# Mutations in a Minibinder Against a Streptomyces DUF4259 Protein

The target was a DUF4259 domain-containing protein from Streptomyces.

Target sequence: MGTWDIGPFDNDTAADFAGNLDEAALEEREAMIRGVLKRAAGPADFLGIHDGERAVGAAALVVAQHSDCDRPCSNYGPSEPLPELPADLRMLAVDALDQVVSNQSELAELWAEAANWSKWRQDITRLRDVLDPPIPPQEEALFEI

Starting binder: GEKTIRIDPYQPGKYTAFLIRVKKDGKERNFPIYLADTDKLSNKEILEKIIEQFKEFLKEGYKKAKEFAEFVTVEDLEKLLKLQ

Modelled complex:
């Protein structure tokens, strides 16, 4: 499978996933994104290259809906609209991205051999940090025991 | 006893985040719950939604939720709900 840059959809697998989203009925697209993220974030210890590539693409779509500043993902992302994604996908995407950069990720192992691996890892971390930003100071709890 | 649990709200973008924080034995751990459309909900309704989403993460086996559950149980959060 070809990869031509470090962006979330700059590989054949993620671009094919984007195409599959465009071809699916609108109401199916959330479940497709959720399924990809669950496969990466789940209890399995191993994450294969293609599952990792899809997970990065899916997480980038969650980031795009959360923040107005992450426009555009790339020219190779889906061209059709997505439904409003439920808020719980945010935490699922964080867990998926953490798995993508983990020592159990075949994709991370592949990138570790590439000259621009640090840039790739930095970009994955940037996506993750948009979804899980530093916790602000709180003066009063809403609930406490 | 020596475990304290608190939930802190904040607004990172389009969702309201609710950070479940636990302090025990000098250690602090956090777990965020993101909810939409909470501005017209009562505190009790918000807590009900937080508990339901945490249960769903545990049911799905998500790694960070399972790790956090070693410090904050569903029963802990349900006790908090009864105090509301």

All structures and binding outcomes described here were predicted from models of the complex, and none was measured.

## The first strand and the central sheet

The first candidate carried I7->F in the binder's first strand. The starting design had no reliable placement on the target, so I7 had no assignable contacts. Computed binding went down, although the variant's placement was just as uncertain, leaving no structural explanation.

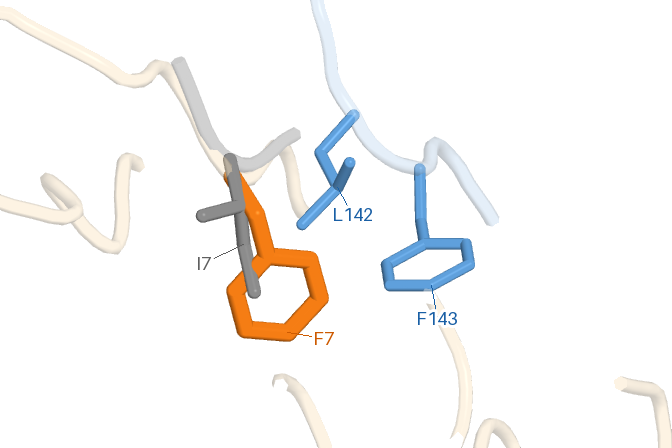
I7->F near target L142 and F143, with the old side chain gray, the new one orange and target residues blue, as in all close-ups. In every panel, a dashed line is a polar contact in that particular model; the text goes by what most predictions agree on, which may be fewer bonds.

D8->Y changed the next binder residue, whose contacts were likewise unknown. The modelled interaction got stronger, and this became the working design. Y8 lay against target E140 and A141. Removing a negative charge beside the target's acidic tail, and supplying a broad ring, probably helped.

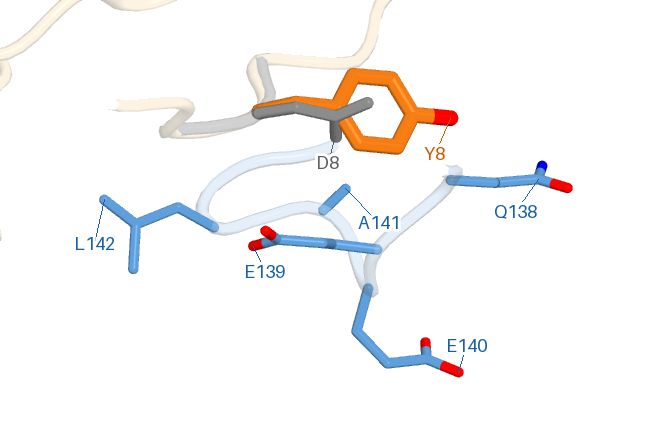
D8->Y beside target residues Q138 to L142.

L19->N and Y34->W were tested together in the second and third strands. Binder L19 had touched target I135, while Y34 had rested on target R90 and M91 and hydrogen-bonded to D132 and the L131 backbone. Computed binding rose sharply, and both mutations were kept. N19 still touched I135, and W34 exchanged the hydrogen bonds for contact with P133 while retaining R90 and M91. Binder Y8 also shifted to bond with the target P136 backbone. The larger indole may have covered this patch better, but neither mutation was isolated.

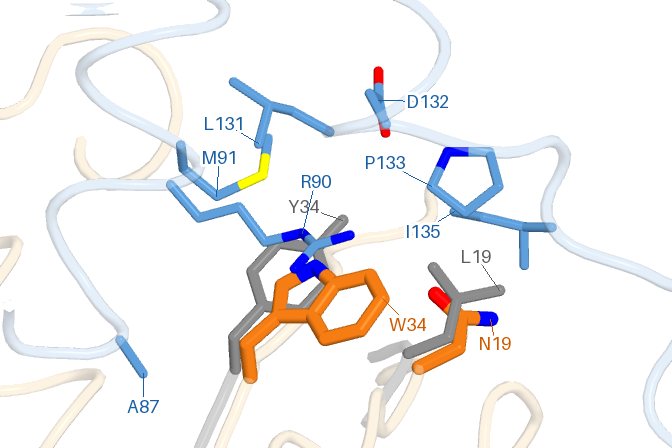
Y34->W and L19->N with target R90, M91, L131, D132, P133 and I135.

## The first helix and the contacts around it

E60->K reversed a charge in the binder's first helix, where E60 had formed a salt bridge with target K38. The modelled interaction became much weaker. K60 paired with target D88 but sat near the positive target R34, and several contacts with the tail disappeared. Repulsion may have contributed, as may the shift along the tail.

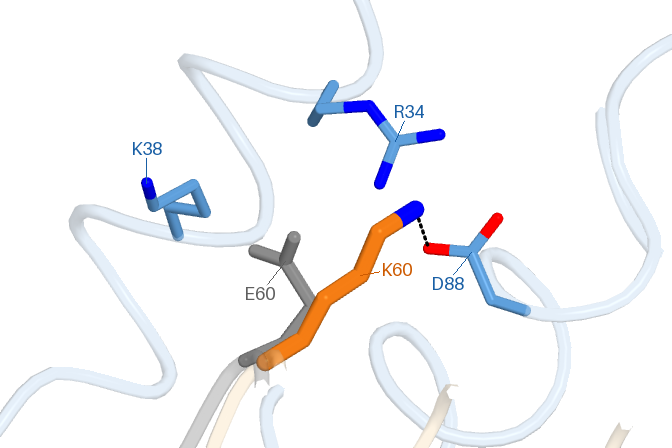
E60->K among target R34, K38 and D88.

Another candidate combined E60->K, at the same bridge to target K38, with V72->A, at a binder loop residue lacking persistent target contact. Computed binding fell steeply. K60 again lay between target R34 and D88, and A72 stayed clear of the target, so it apparently offered no compensation.

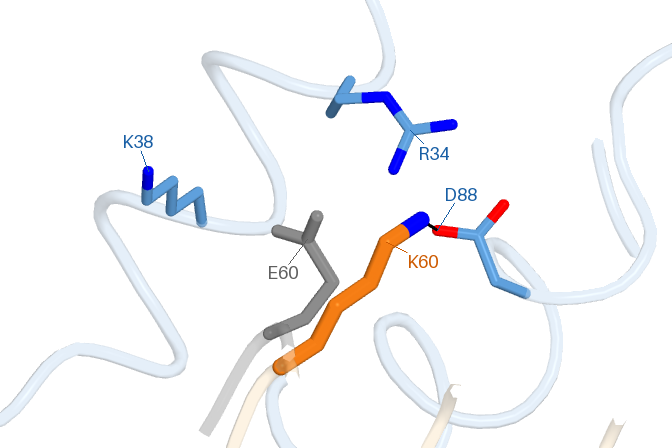
E60->K, from the candidate with V72->A, among target R34, K38 and D88.

Q84->S shortened the binder's terminal residue, which had leaned on target F143. The modelled interaction weakened. Serine still reached F143 but presumably covered less of its ring.

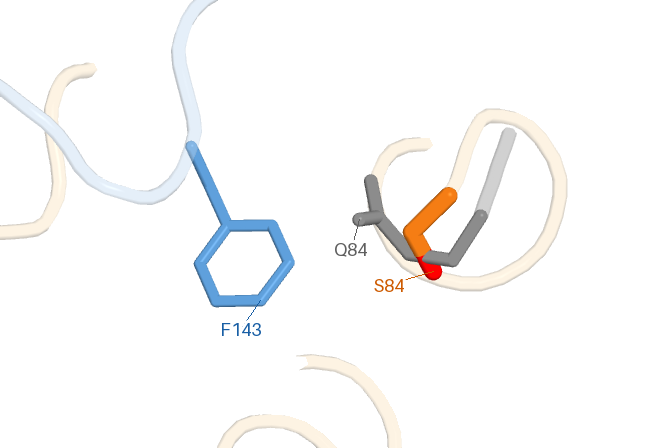
Q84->S beside target F143.

R21->V in the second strand was paired with L47->V in the first helix. Binder R21 had hydrogen-bonded to target Q138 and the P136 backbone, and L47 had touched target F143. Computed binding dropped substantially. V47 retained its contact, whereas V21 had no lasting partner. Valine's side chain cannot form hydrogen bonds, a plausible cause, though reduced coverage of F143 could also have mattered.

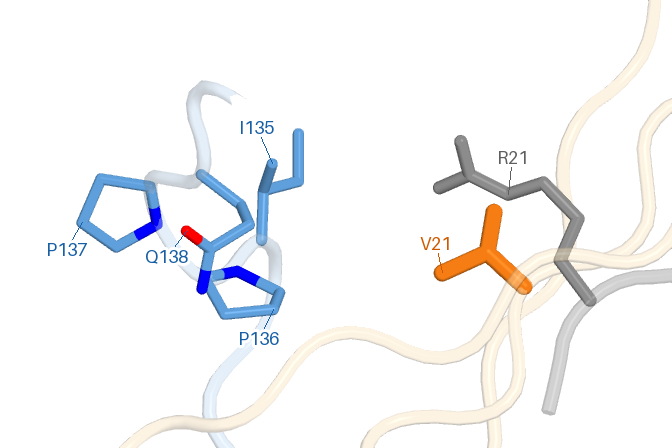
R21->V near target I135, P136, P137 and Q138.

Next, W34->Y accompanied E60->K. Binder W34 had spanned target R90, M91 and P133, and E60 had paired with target K38. The modelled interaction was far weaker. Of those three partners Y34 kept only R90, while K60 again met target D88 and R34. Because E60->K alone had been very costly, the smaller ring's share was unclear.

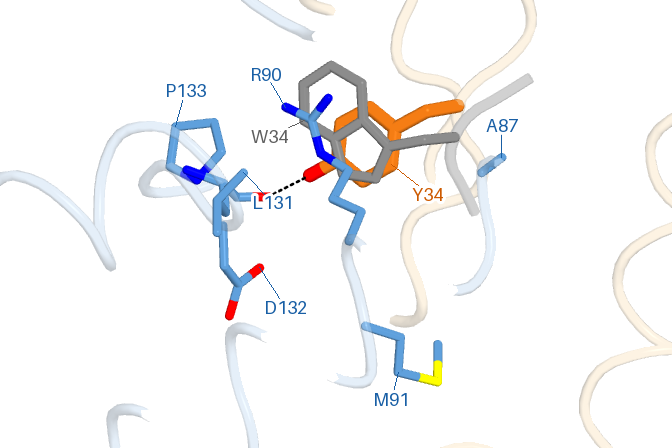
W34->Y with target A87, R90, M91, L131, D132 and P133.

## The strand pairing with the target's tail

I5->T altered a first-strand residue whose backbone was hydrogen-bonded to that of target I145. Computed binding declined. T5 preserved the bond and added contact with I145, but binder Y8, P9 and Y10 lost contacts with target P136, L142 and I135, respectively. That rearrangement may have outweighed the local gain.

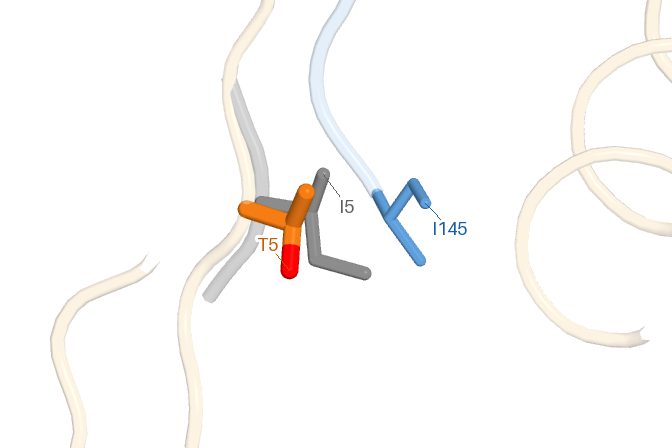
I5->T beside target I145, with the old binder superimposed on the new pose.

I7->V trimmed a binder residue that had paired through its backbone with target L142 and F143 and pressed against F143. The modelled interaction weakened greatly. V7 kept all these contacts, although binder W34 slipped off target P133. The missing methyl group may have loosened the fit, but the contacts did not explain so large a loss.

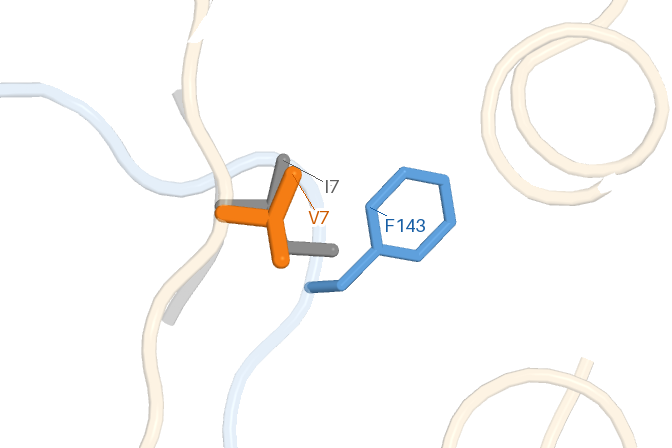
I7->V beside target F143.

I5->T and E60->K were then combined, altering the residue paired with target I145 and the one bridged to target K38. Computed binding went up, and both entered the working design. T5 touched I145, K60 lay against and formed a salt bridge with target D88 despite nearby R34, and binder Y15 gained a hydrogen bond to target R90. Each mutation had been unfavorable alone, so the benefit seemed to depend on the pairing, for reasons the largely similar contacts did not reveal.

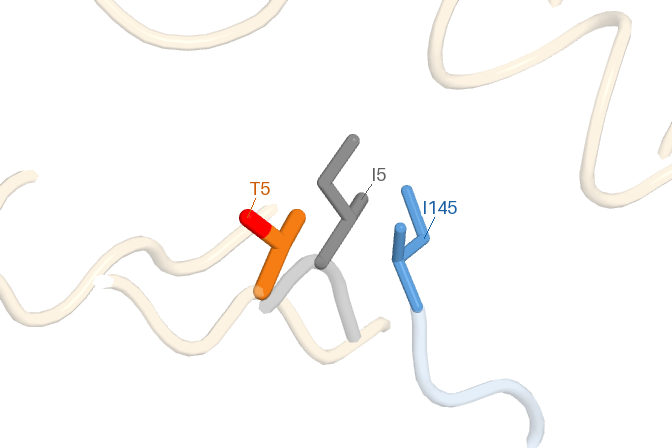
I5->T, from the candidate with E60->K, beside target I145.

## The sheet and helix across both target surfaces

A17->I enlarged a second-strand residue that had made no consistent target contact. The modelled interaction became considerably weaker. I17 reached target P133, but binder W34 lost that proline and Y15 lost its bond to target R90. The branched side chain may have disturbed its neighbors in the sheet.

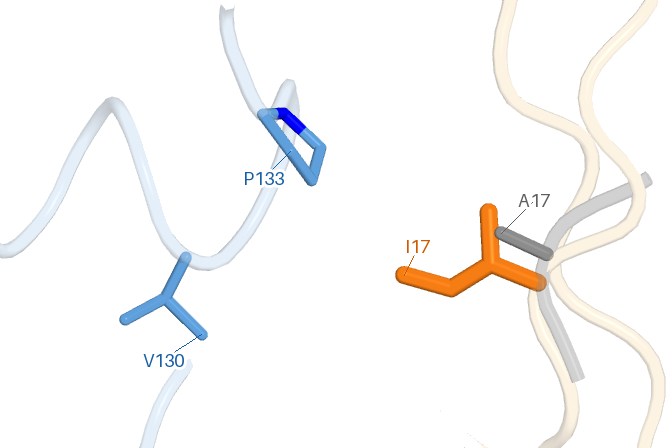
A17->I near target V130 and P133.

R6->M and K60->Y replaced two positive binder residues. First-strand R6 had touched target A141 and formed a salt bridge with E144, while K60 had bridged to target D88. Computed binding went down markedly. M6 still touched A141 and E144, and Y60 had no stable target contact. Losing both salt bridges was the likely cause, though their costs could not be separated.

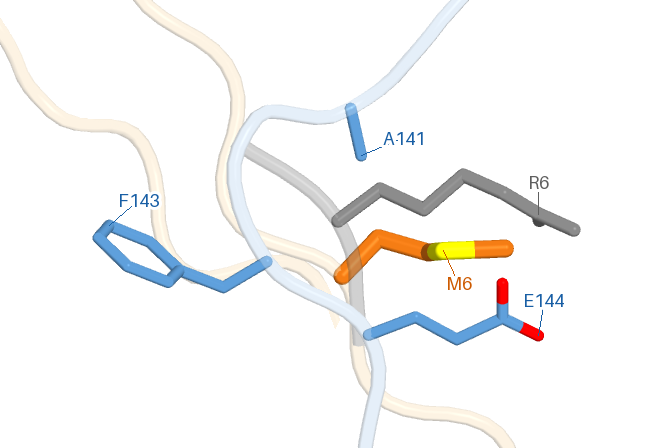
R6->M with target A141, F143 and E144.

E56->K and F57->Y changed adjacent residues of the first helix. Binder E56 had sat near the like-charged target D88, and F57 had rested against D88 and M91. The modelled interaction was much weaker. K56 found no partner, Y57 kept both contacts, and binder Y15 lost target R90. Relieving the repulsion was evidently insufficient, and the added hydroxyl may have fitted poorly, but neither effect was tested alone.

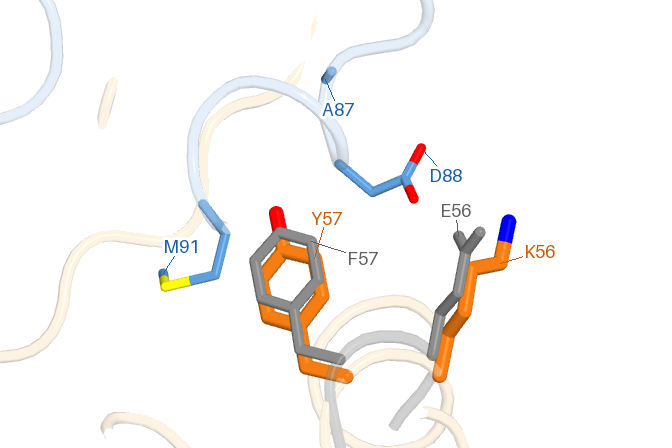
F57->Y and E56->K near target A87, D88 and M91.

R21->I was tested with K63->N in the second helix. Binder R21 now lay against target I135, and the K63 backbone hydrogen-bonded to target D95. Computed binding decreased. I21 touched target Q138 instead, while N63 kept the bond and added contact with D95. Removing two positive charges near acidic target regions may have been responsible.

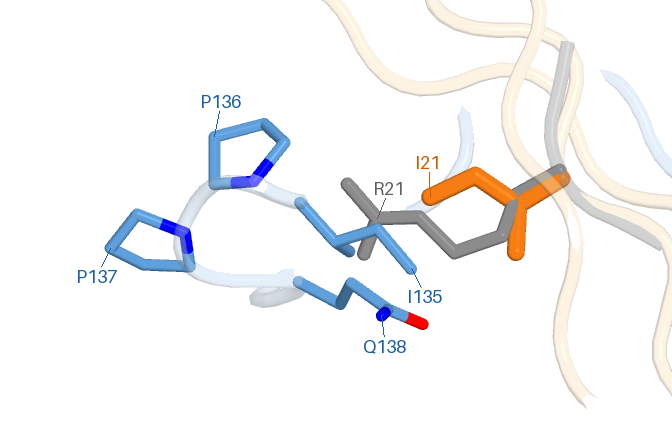
R21->I near target I135, P136, P137 and Q138.

E56->P and Q84->R replaced the binder's helical glutamate near target D88 and its terminal glutamine on target F143. The modelled interaction weakened drastically, and the binder could no longer be placed reliably. Proline may have disrupted the helix, although arginine's role remained unknown.

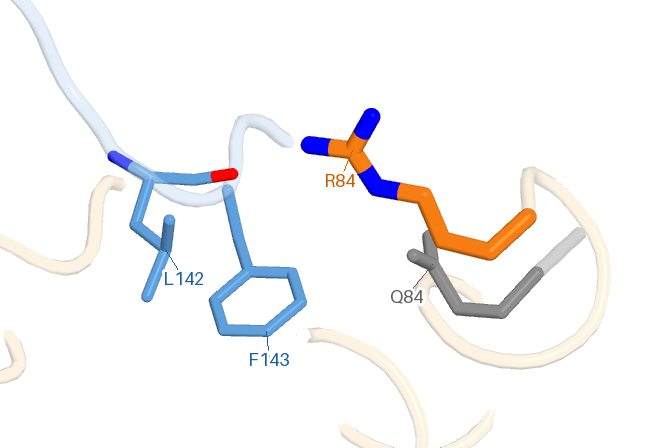
Q84->R near target L142 and F143, with the variant superimposed on the earlier design's pose.

F31->L changed a third-strand residue that had rested on target M91. Computed binding rose, and the mutation joined the working design. L31 kept that contact, binder Y10 and R21 gained target P137 and P136, respectively, and binder W34 lost target P133. The smaller hydrophobic side chain may have let the sheet settle closer to the tail.

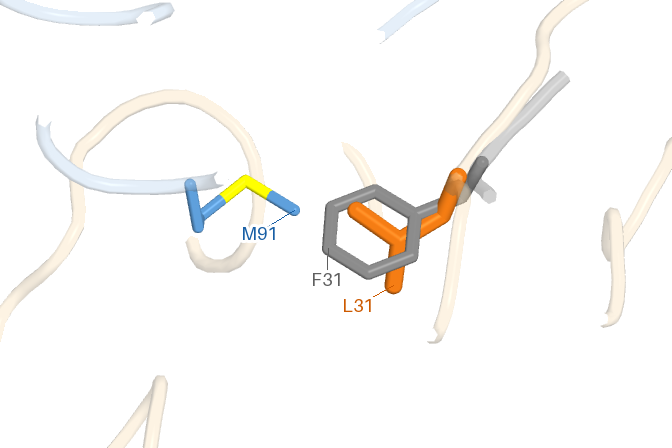
F31->L beside target M91.

A17->I was tried in this new background, where binder A17 still had no regular target partner. The modelled interaction got weaker. This time I17 made no persistent target contact either, suggesting that the cost lay in bulk within the binder, though the contacts could not confirm it.

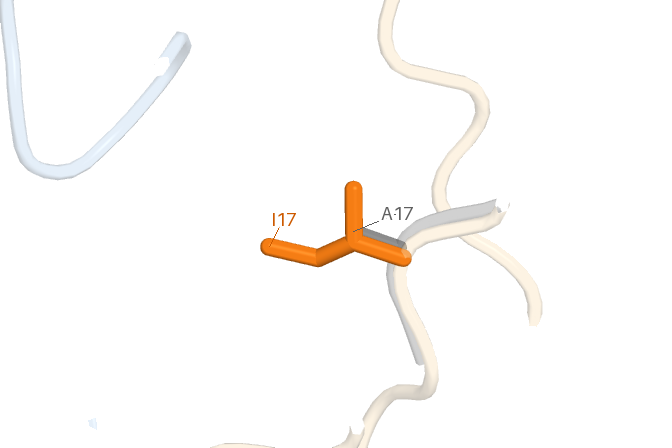
A17->I, with no target residue close enough to be drawn.

## The resulting interface

The best design carried I5->T, D8->Y, L19->N, F31->L, Y34->W and E60->K. Its predicted interaction was much stronger than that of the starting design, and its interface was modelled with confidence.

Final binder: GEKTTRIYPYQPGKYTAFNIRVKKDGKERNLPIWLADTDKLSNKEILEKIIEQFKEFLKKGYKKAKEFAEFVTVEDLEKLLKLQ

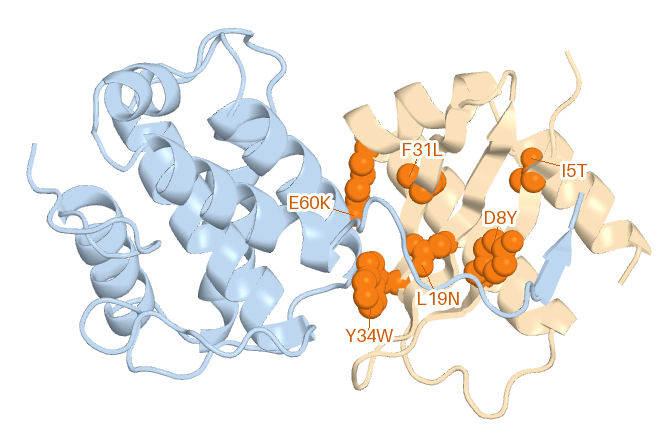
The final complex, with the target pale blue, the binder pale orange and side chains that differ from the start as orange spheres.

At the target's tail, the predictions favored backbone pairing through binder T5 and I7, with isoleucine preferred over valine at position 7. Binder I7, L47, L80 and Q84 surrounded target F143. Tyrosine was preferred to aspartate at binder position 8, beside target E140, while the long, positive R6 and R21 reached target E144 and Q138.

On the target's helical surface, the predictions favored leucine at binder position 31 and, less certainly, F57 against target M91, with W34 over target R90 and L131. Binder Y15 and Y62 added aromatic contacts, and K14 and K64 paired with target E84 and D132. Lysine at binder position 60, bridging to target D88, was favored only together with T5.

The predictions argued against enlarging binder A17 to isoleucine or shortening the residues around target F143. More tentatively, since the evidence came from paired mutations, they also disfavored proline in the first helix and removal of positive charges facing the target's acidic residues.